# Reading the interface of a minibinder and a polyketide cyclase family protein

The target is a polyketide cyclase/dehydrase/lipid transport protein from Streptosporangiaceae: MHFETTIDIDAPLERIWRVMTDIARWPAFMPTVTSVERLGDGPPALGGRIRIKQPGLPALLWRVTEFDEGSSFGWRSAGAGLTTVAGHTLTPRTAGASLRLTIDQSGPAAPLIGLLTKGRTTRYVRTEAESIKRRCEG

The starting minibinder has 91 residues: SGEAVRKLKENPDEILDFFGELQEIEEEYVEAIDALGLEEEEAEARKEAFSLLAFRALLRVALMIAAGEPDPRETRREKIEGSKRIVRAAQ

Predicted starting complex, target first:
Amino acid sequence: MHFETTIDIDAPLERIWRVMTDIARWPAFMPTVTSVERLGDGPPALGGRIRIKQPGLPALLWRVTEFDEGSSFGWRSAGAGLTTVAGHTLTPRTAGASLRLTIDQSGPAAPLIGLLTKGRTTRYVRTEAESIKRRCEG
Amino acid sequence: SGEAVRKLKENPDEILDFFGELQEIEEEYVEAIDALGLEEEEAEARKEAFSLLAFRALLRVALMIAAGEPDPRETRREKIEGSKRIVRAAQ
């Protein structure tokens, strides 16, 4: 499965980047994230581990697999026959920036997990994009 | 098969929670393998074998629920604990 959404945000790129990467604050404004637990000290970086709980999903461990300051970050959750990779990319625009969110799920468990999550995965990606936009513009 | 799909959809949290537990166990296994300093090919083979074992444990629980096992709370709990022990014992 692959899903992608793009949203334009009318705010300085640095502001968007701070909102996106300060993941400990996501539960305060993002309704699809119940809790975030960093499993190490320091700012987000390659190899960082984060436990994220979302409504109707189990708490899942994510590892940062891509981190390009001011431009993009991505993370991966894997095990028990499912691999999920999520990407976050900012592209400057004349006014503000464009945020692209991607999610990819693969492996023999993907059909089963997809059935059980009932489209929630793609809805949560859209809501994440919208929540970041509102937080940046508000 | 329609009945099986319906049973899976009726109570997805048990399967999803078990899936989350298996992913964390597999991460622990991967870290333990990496700490051993094995040759890359052997390390990858062990990780792949463990990933299949965890997937089979997940699939067994899903099939048990889809089959509507009698006295499902006790039987299901026992199968989940047995499947977790098998995955942990492979560490």

The target site combines a hydrophobic helix (L112, I113, L115, L116), a strand and loop spanning S77 to L82, and neighboring strands bearing L60, L61, R49 and R51. The binder meets it with helices 1 and 2. All structures and binding effects here are computed, not measured.

Each step makes substitutions in the parent, the best binder so far.

## Helix 1 and its neighbors

Step 1. Would you expect F19Q + Q23F to help this binder engage the target?

Result: No, predicted engagement is about the same, and the parent stays. In helix 1, Q19 keeps target I113 but loses A80 and L82. F23 trades hydrogen bonds to target S77 and the nearby backbone for packing against P58 and L60. These changes may offset each other.

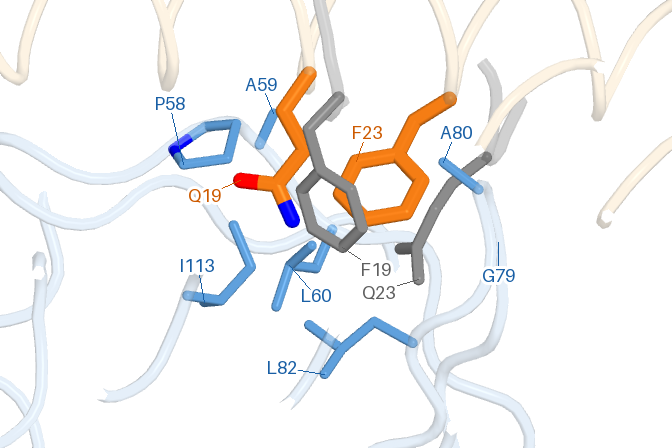
F19Q + Q23F near target P58, L60 and I113, with old side chains gray, new ones orange and target residues blue. These views use one predicted model apiece and draw its polar contacts as dashes; the description keeps to bonds found in a majority of the models.

Step 2. L16W: good idea or bad idea for binding?

Result: Bad idea; predicted binding drops, and L16 stays. The tryptophan retains leucine's partners and reaches target G56, L57 and P58. However, binder P12 loses target L116 and binder Q23 loses target G79, suggesting that the bulky ring unsettles helix 1.

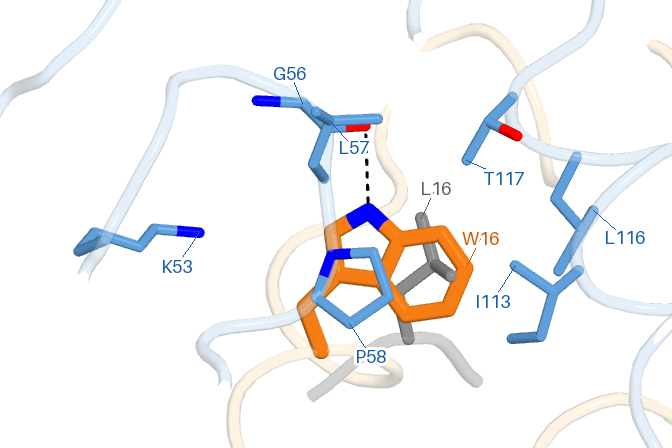
L16W with target G56, P58, I113 and L116.

Step 3. Is F19L likely to make the binder stickier toward the target?

Result: No, predicted affinity is essentially unchanged, and F19 stays. Leucine holds target L82 and I113 and exchanges A80 for P58. A smaller hydrophobic side chain appears adequate here.

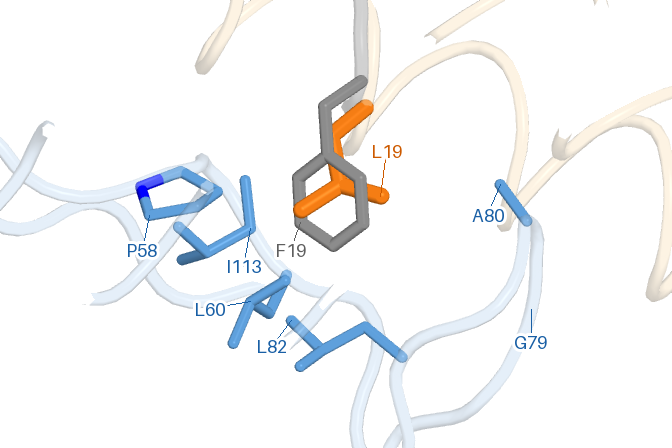
F19L with target P58, A80, L82 and I113.

Step 4. Would you expect I15W + S51V to improve engagement?

Result: No, the pair is predicted to hinder it severely and is dropped. W15 extends from target L116 to L112 and I113, while binder V5 and L16 lose contacts on that helix. In binder helix 2, V51 loses serine's glancing contact with target G81. Crowding by the ring or loss of the small polar serine could be responsible.

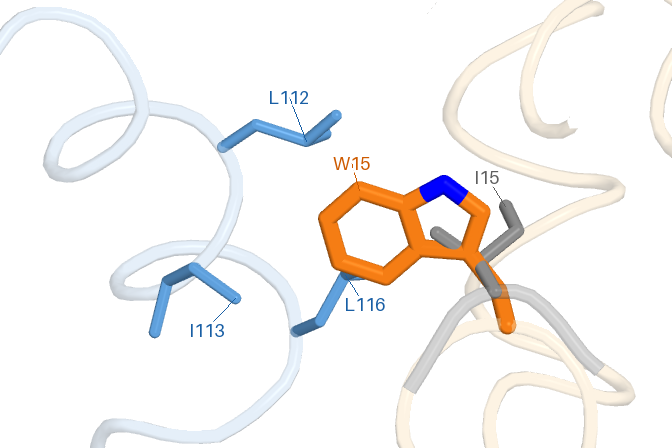
I15W with target L112, I113 and L116.

Step 5. L8E + G20I: good or bad for binding?

Result: Bad; modelled binding falls sharply, and the parent stays. Binder L8 grazes the target's helical leucines, whereas charged E8 finds no lasting partner. I20 rests against target L57 and P58, in a region glycine only skims, but binder V5 and K9 lose target L115. Both charge beside a greasy patch and added bulk are plausible costs.

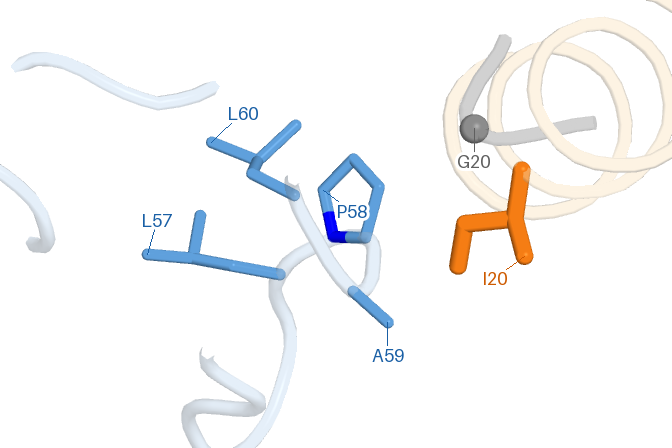
G20I with target L57, P58, A59 and L60.

## The middle of helix 1 and the target strands

Step 6. Is Q23R likely to make the binder stickier?

Result: Yes, it is predicted to be stickier, and this becomes the parent. Arginine keeps the hydrogen bond to target S77, bonds to the backbone of A78 instead of G79 and L82, and adds packing against L60. Its long stem and polar tip seem to suit this mixed surface. Binder E27 also replaces E24 as the salt-bridge partner of target R51.

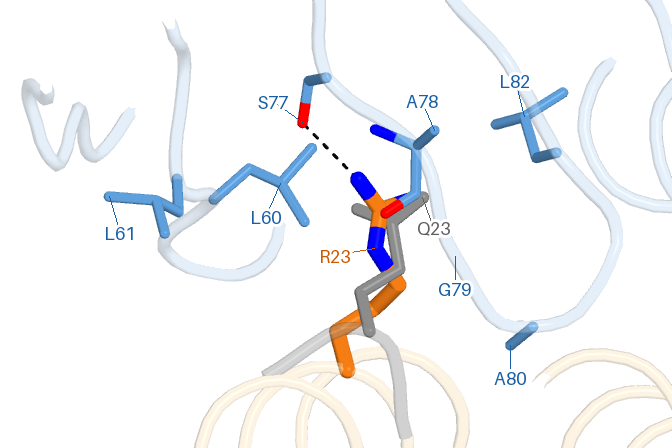
Q23R with target L60, S77, A78 and G79.

Step 7. Should D17E help the binder engage?

Result: No, computed engagement seems unaffected, and D17 stays. Neither acid makes a lasting target contact from this helix 1 position, so the extra length apparently has nothing to reach.

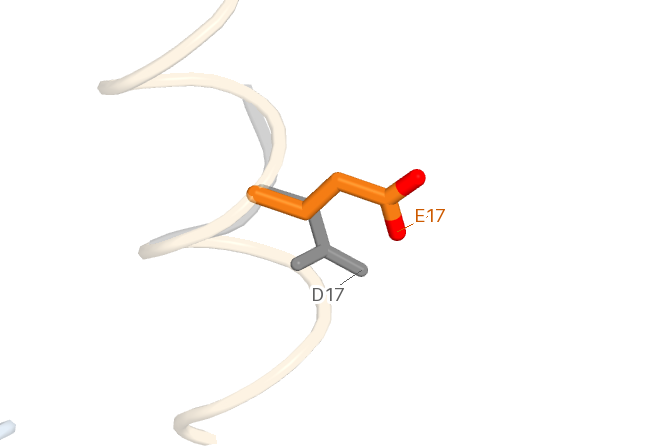
D17E, with no target residue close enough to draw.

Step 8. E27Q: good idea or bad idea?

Result: Neither, really. Predicted binding holds steady, and E27 stays. The neutral amide loses the salt bridge to target R51 but still lies against L61. A new hydrogen bond from binder R23 to the backbone of target G79 may compensate.

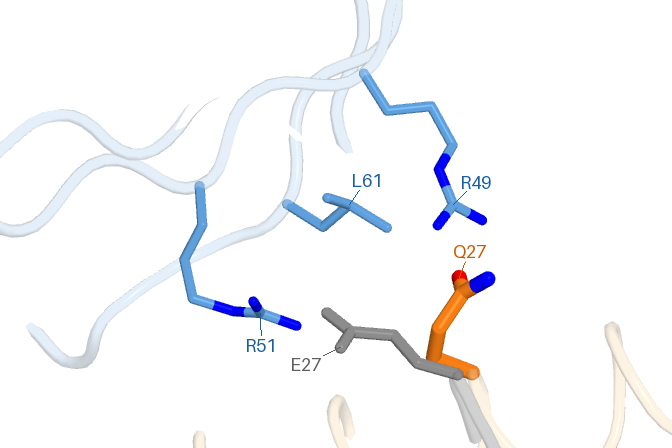
E27Q with target R49, R51 and L61.

Step 9. Is P12L + G20I likely to make the binder stickier?

Result: No, it is predicted to be far less sticky and is dropped. L12 meets target L116 as proline does, and I20 presses against target P58, A59 and L60. Meanwhile, binder V5, L8 and K9 all lose target L115. The resemblance to step 5 suggests that bulk at position 20 displaces helix 1, though G20I is never tested alone.

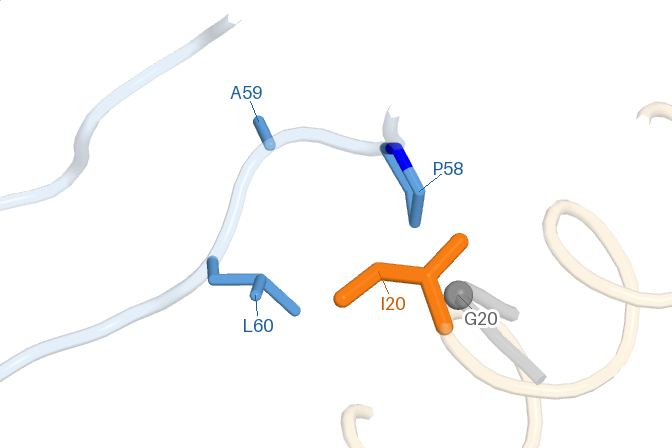
G20I with target P58, A59 and L60.

Step 10. Would you expect L8A + R23I to help engagement?

Result: No, it is expected to hinder engagement, and the parent stays. The shorter A8 loses target L115. I23 retains only target G79, giving up arginine's other packing and the hydrogen bonds that a hydrocarbon side chain cannot make. Either loss could matter.

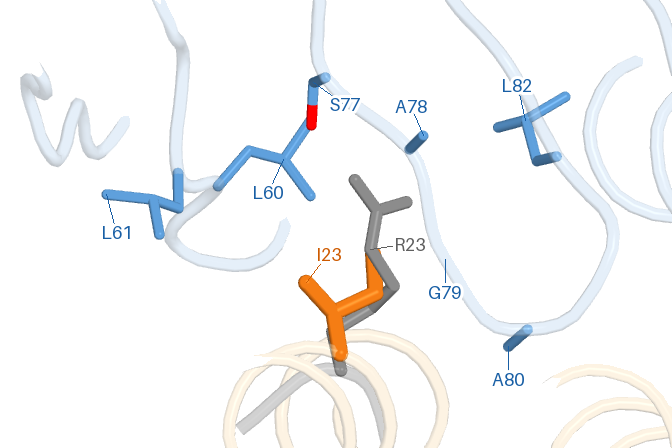
R23I with target L60, S77, A78 and G79.

## Along the target's hydrophobic helix and adjoining loops

Step 11. A62Y: good or bad for binding?

Result: Neither; modelled binding holds steady, and A62 stays. On helix 2, tyrosine touches target L112 just as alanine does. The ring gains no new partner, and binder K9 loses target L115.

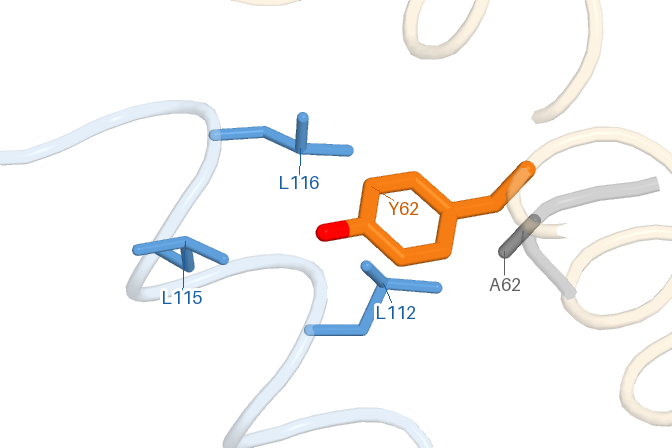
A62Y with target L112, L115 and L116.

Step 12. Is V5M + L8V likely to add stickiness?

Result: No, predicted affinity is about the same, and the parent stays. Near the start of helix 1, M5 maintains contact with target L115, while the shorter V8 only brushes it. This end seems tolerant of modest hydrophobic exchanges.

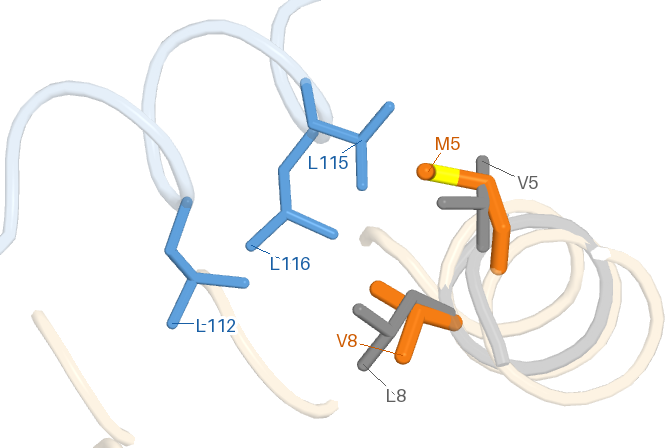
V5M + L8V with target L112, L115 and L116.

Step 13. Would you expect L16M to help the binder engage?

Result: No, modelled engagement seems unaffected, and L16 stays. Methionine keeps target L116 and T117 and adds I113. Its flexible chain may fit more easily than tryptophan, but the extra contact brings no evident benefit.

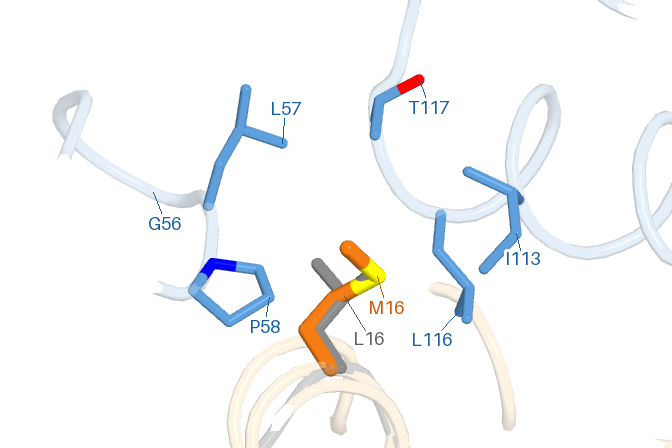
L16M with target I113, L116 and T117.

Step 14. F19N + S51V: good idea or bad idea?

Result: Bad idea; predicted binding drops steeply, and the parent stays. Small, polar N19 keeps target I113 but loses A80 and L82. Binder S51 skims target G79 to G81, while V51 skims only G81. F19Q loses the same contacts in step 1 without a net penalty, and S51V also appears in step 4, so suspicion falls on the valine. Its sparse contacts do not explain so large an effect.

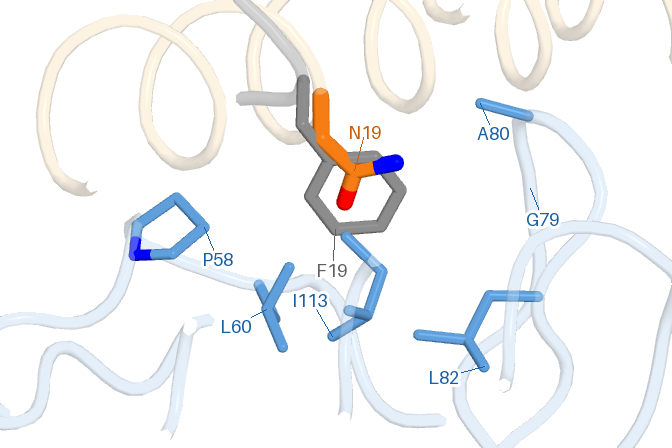
F19N with target A80, L82 and I113.

Step 15. Is L8E + R23W likely to make the binder stickier?

Result: No, it is predicted to be less sticky and is dropped. W23 covers target L60 and S77 to G79 without arginine's hydrogen bonds. E8 loses target L115, as do binder V5 and K9, again suggesting that charge suits this patch poorly. The two effects cannot be separated.

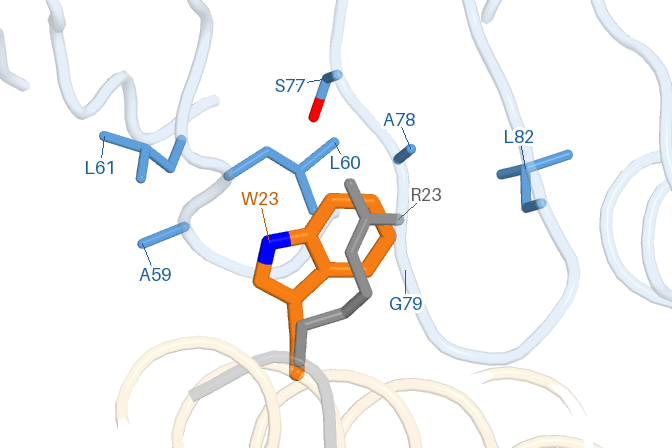
R23W with target L60, S77, A78 and G79.

Step 16. Should L8M help engagement?

Result: No, predicted engagement is about the same, and L8 stays. Methionine takes over leucine's contact with target L115, consistent with similarly sized hydrophobic side chains being interchangeable here.

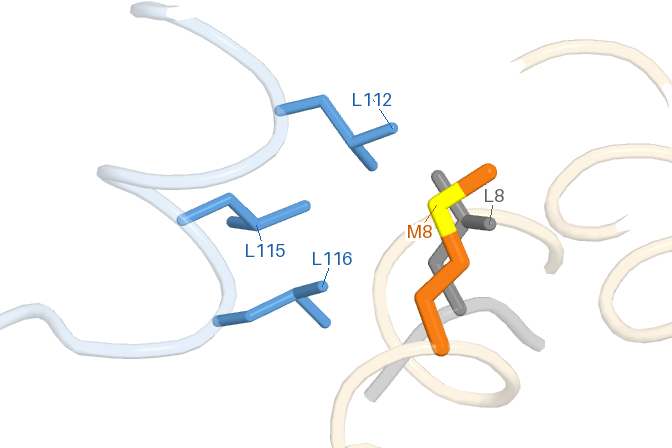
L8M with target L112, L115 and L116.

Step 17. P12A + L16E: good or bad for binding?

Result: Good; predicted affinity rises, and both substitutions join R23 in the new parent. A12 preserves proline's contact with target L116. E16 also keeps L116, loses T117 and forms a salt bridge with target R120. Charge pairing at the edge of the hydrophobic patch is a plausible benefit, and alanine may suit the helix, but neither substitution is isolated.

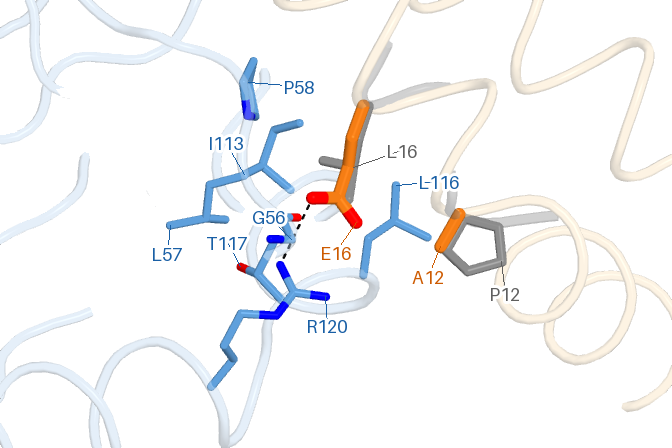
P12A + L16E with target L116, T117 and R120.

## The binder's outer surface and strand-facing side

Step 18. Is E14F + P72Y likely to make the binder stickier?

Result: No, computed affinity is essentially unchanged, and the parent stays. Positions 14 in helix 1 and 72 in helix 3 have no persistent target contact before or after, so the aromatic rings appear to have nothing to grip.

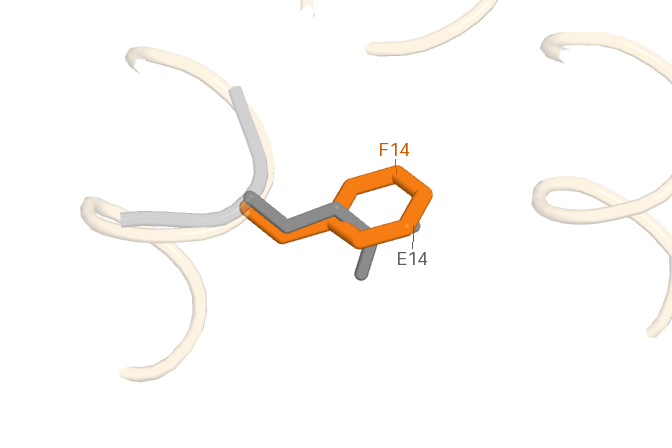
E14F, with no target residue near enough to show.

Step 19. Would you expect R23Q to help this binder engage the target?

Result: No, it is predicted to hinder engagement greatly, and R23 stays. Glutamine still hydrogen-bonds to target S77 and adds a bond to the L61 backbone, but loses the packing against L60, A78 and G79. Binder E27 loses its salt bridge to target R51, and binder K9 approaches the like-charged target K118. Together with step 6, this suggests that hydrogen bonding alone cannot replace arginine's reach and packing.

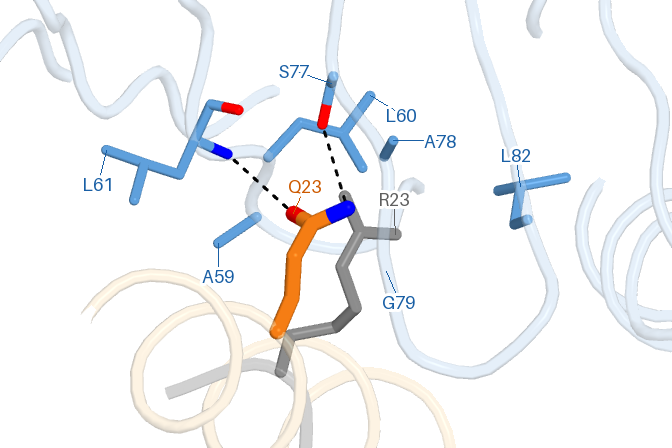
R23Q with target L60, L61, S77, A78 and G79.

## The whole interface

The best design carries P12A + L16E + Q23R and is predicted to bind better than the start, with a confidently modelled interface.

Its sequence is: SGEAVRKLKENADEIEDFFGELREIEEEYVEAIDALGLEEEEAEARKEAFSLLAFRALLRVALMIAAGEPDPRETRREKIEGSKRIVRAAQ

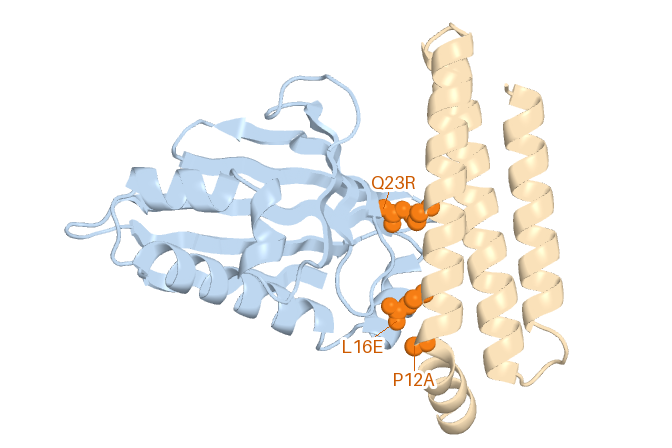
The final complex, with the target pale blue, the binder pale orange and the side chains of P12A + L16E + Q23R as orange spheres.

What does this target want from a binder?

The predictions most clearly favor arginine at binder position 23, lying across target L60, A78 and G79 while hydrogen-bonding to S77. They also favor A12 together with E16, whose acid reaches target R120. Binder E26 bonds to the backbone of target A80, and binder E27 and E31 pair with target R51 and R49, although the charge at 27 appears dispensable.

Much of the remaining modelled interface is hydrophobic. Binder positions 5, 8, 12, 15, 58 and 62 cover the target's helical leucines, while binder F19, A54 and F55 gather around target A80. Moderate nonpolar side chains serve at 5 and 8, and leucine can stand in at 19.

The predictions disfavor tryptophan at 16 and a return to glutamine at 23. On the weaker evidence of paired substitutions, they also favor keeping G20 and S51 and avoiding charge at 8, tryptophan at 15, and isoleucine or tryptophan at 23. Added bulk often gains local contacts while costing others along helix 1, and changes away from the interface bring no predicted gain.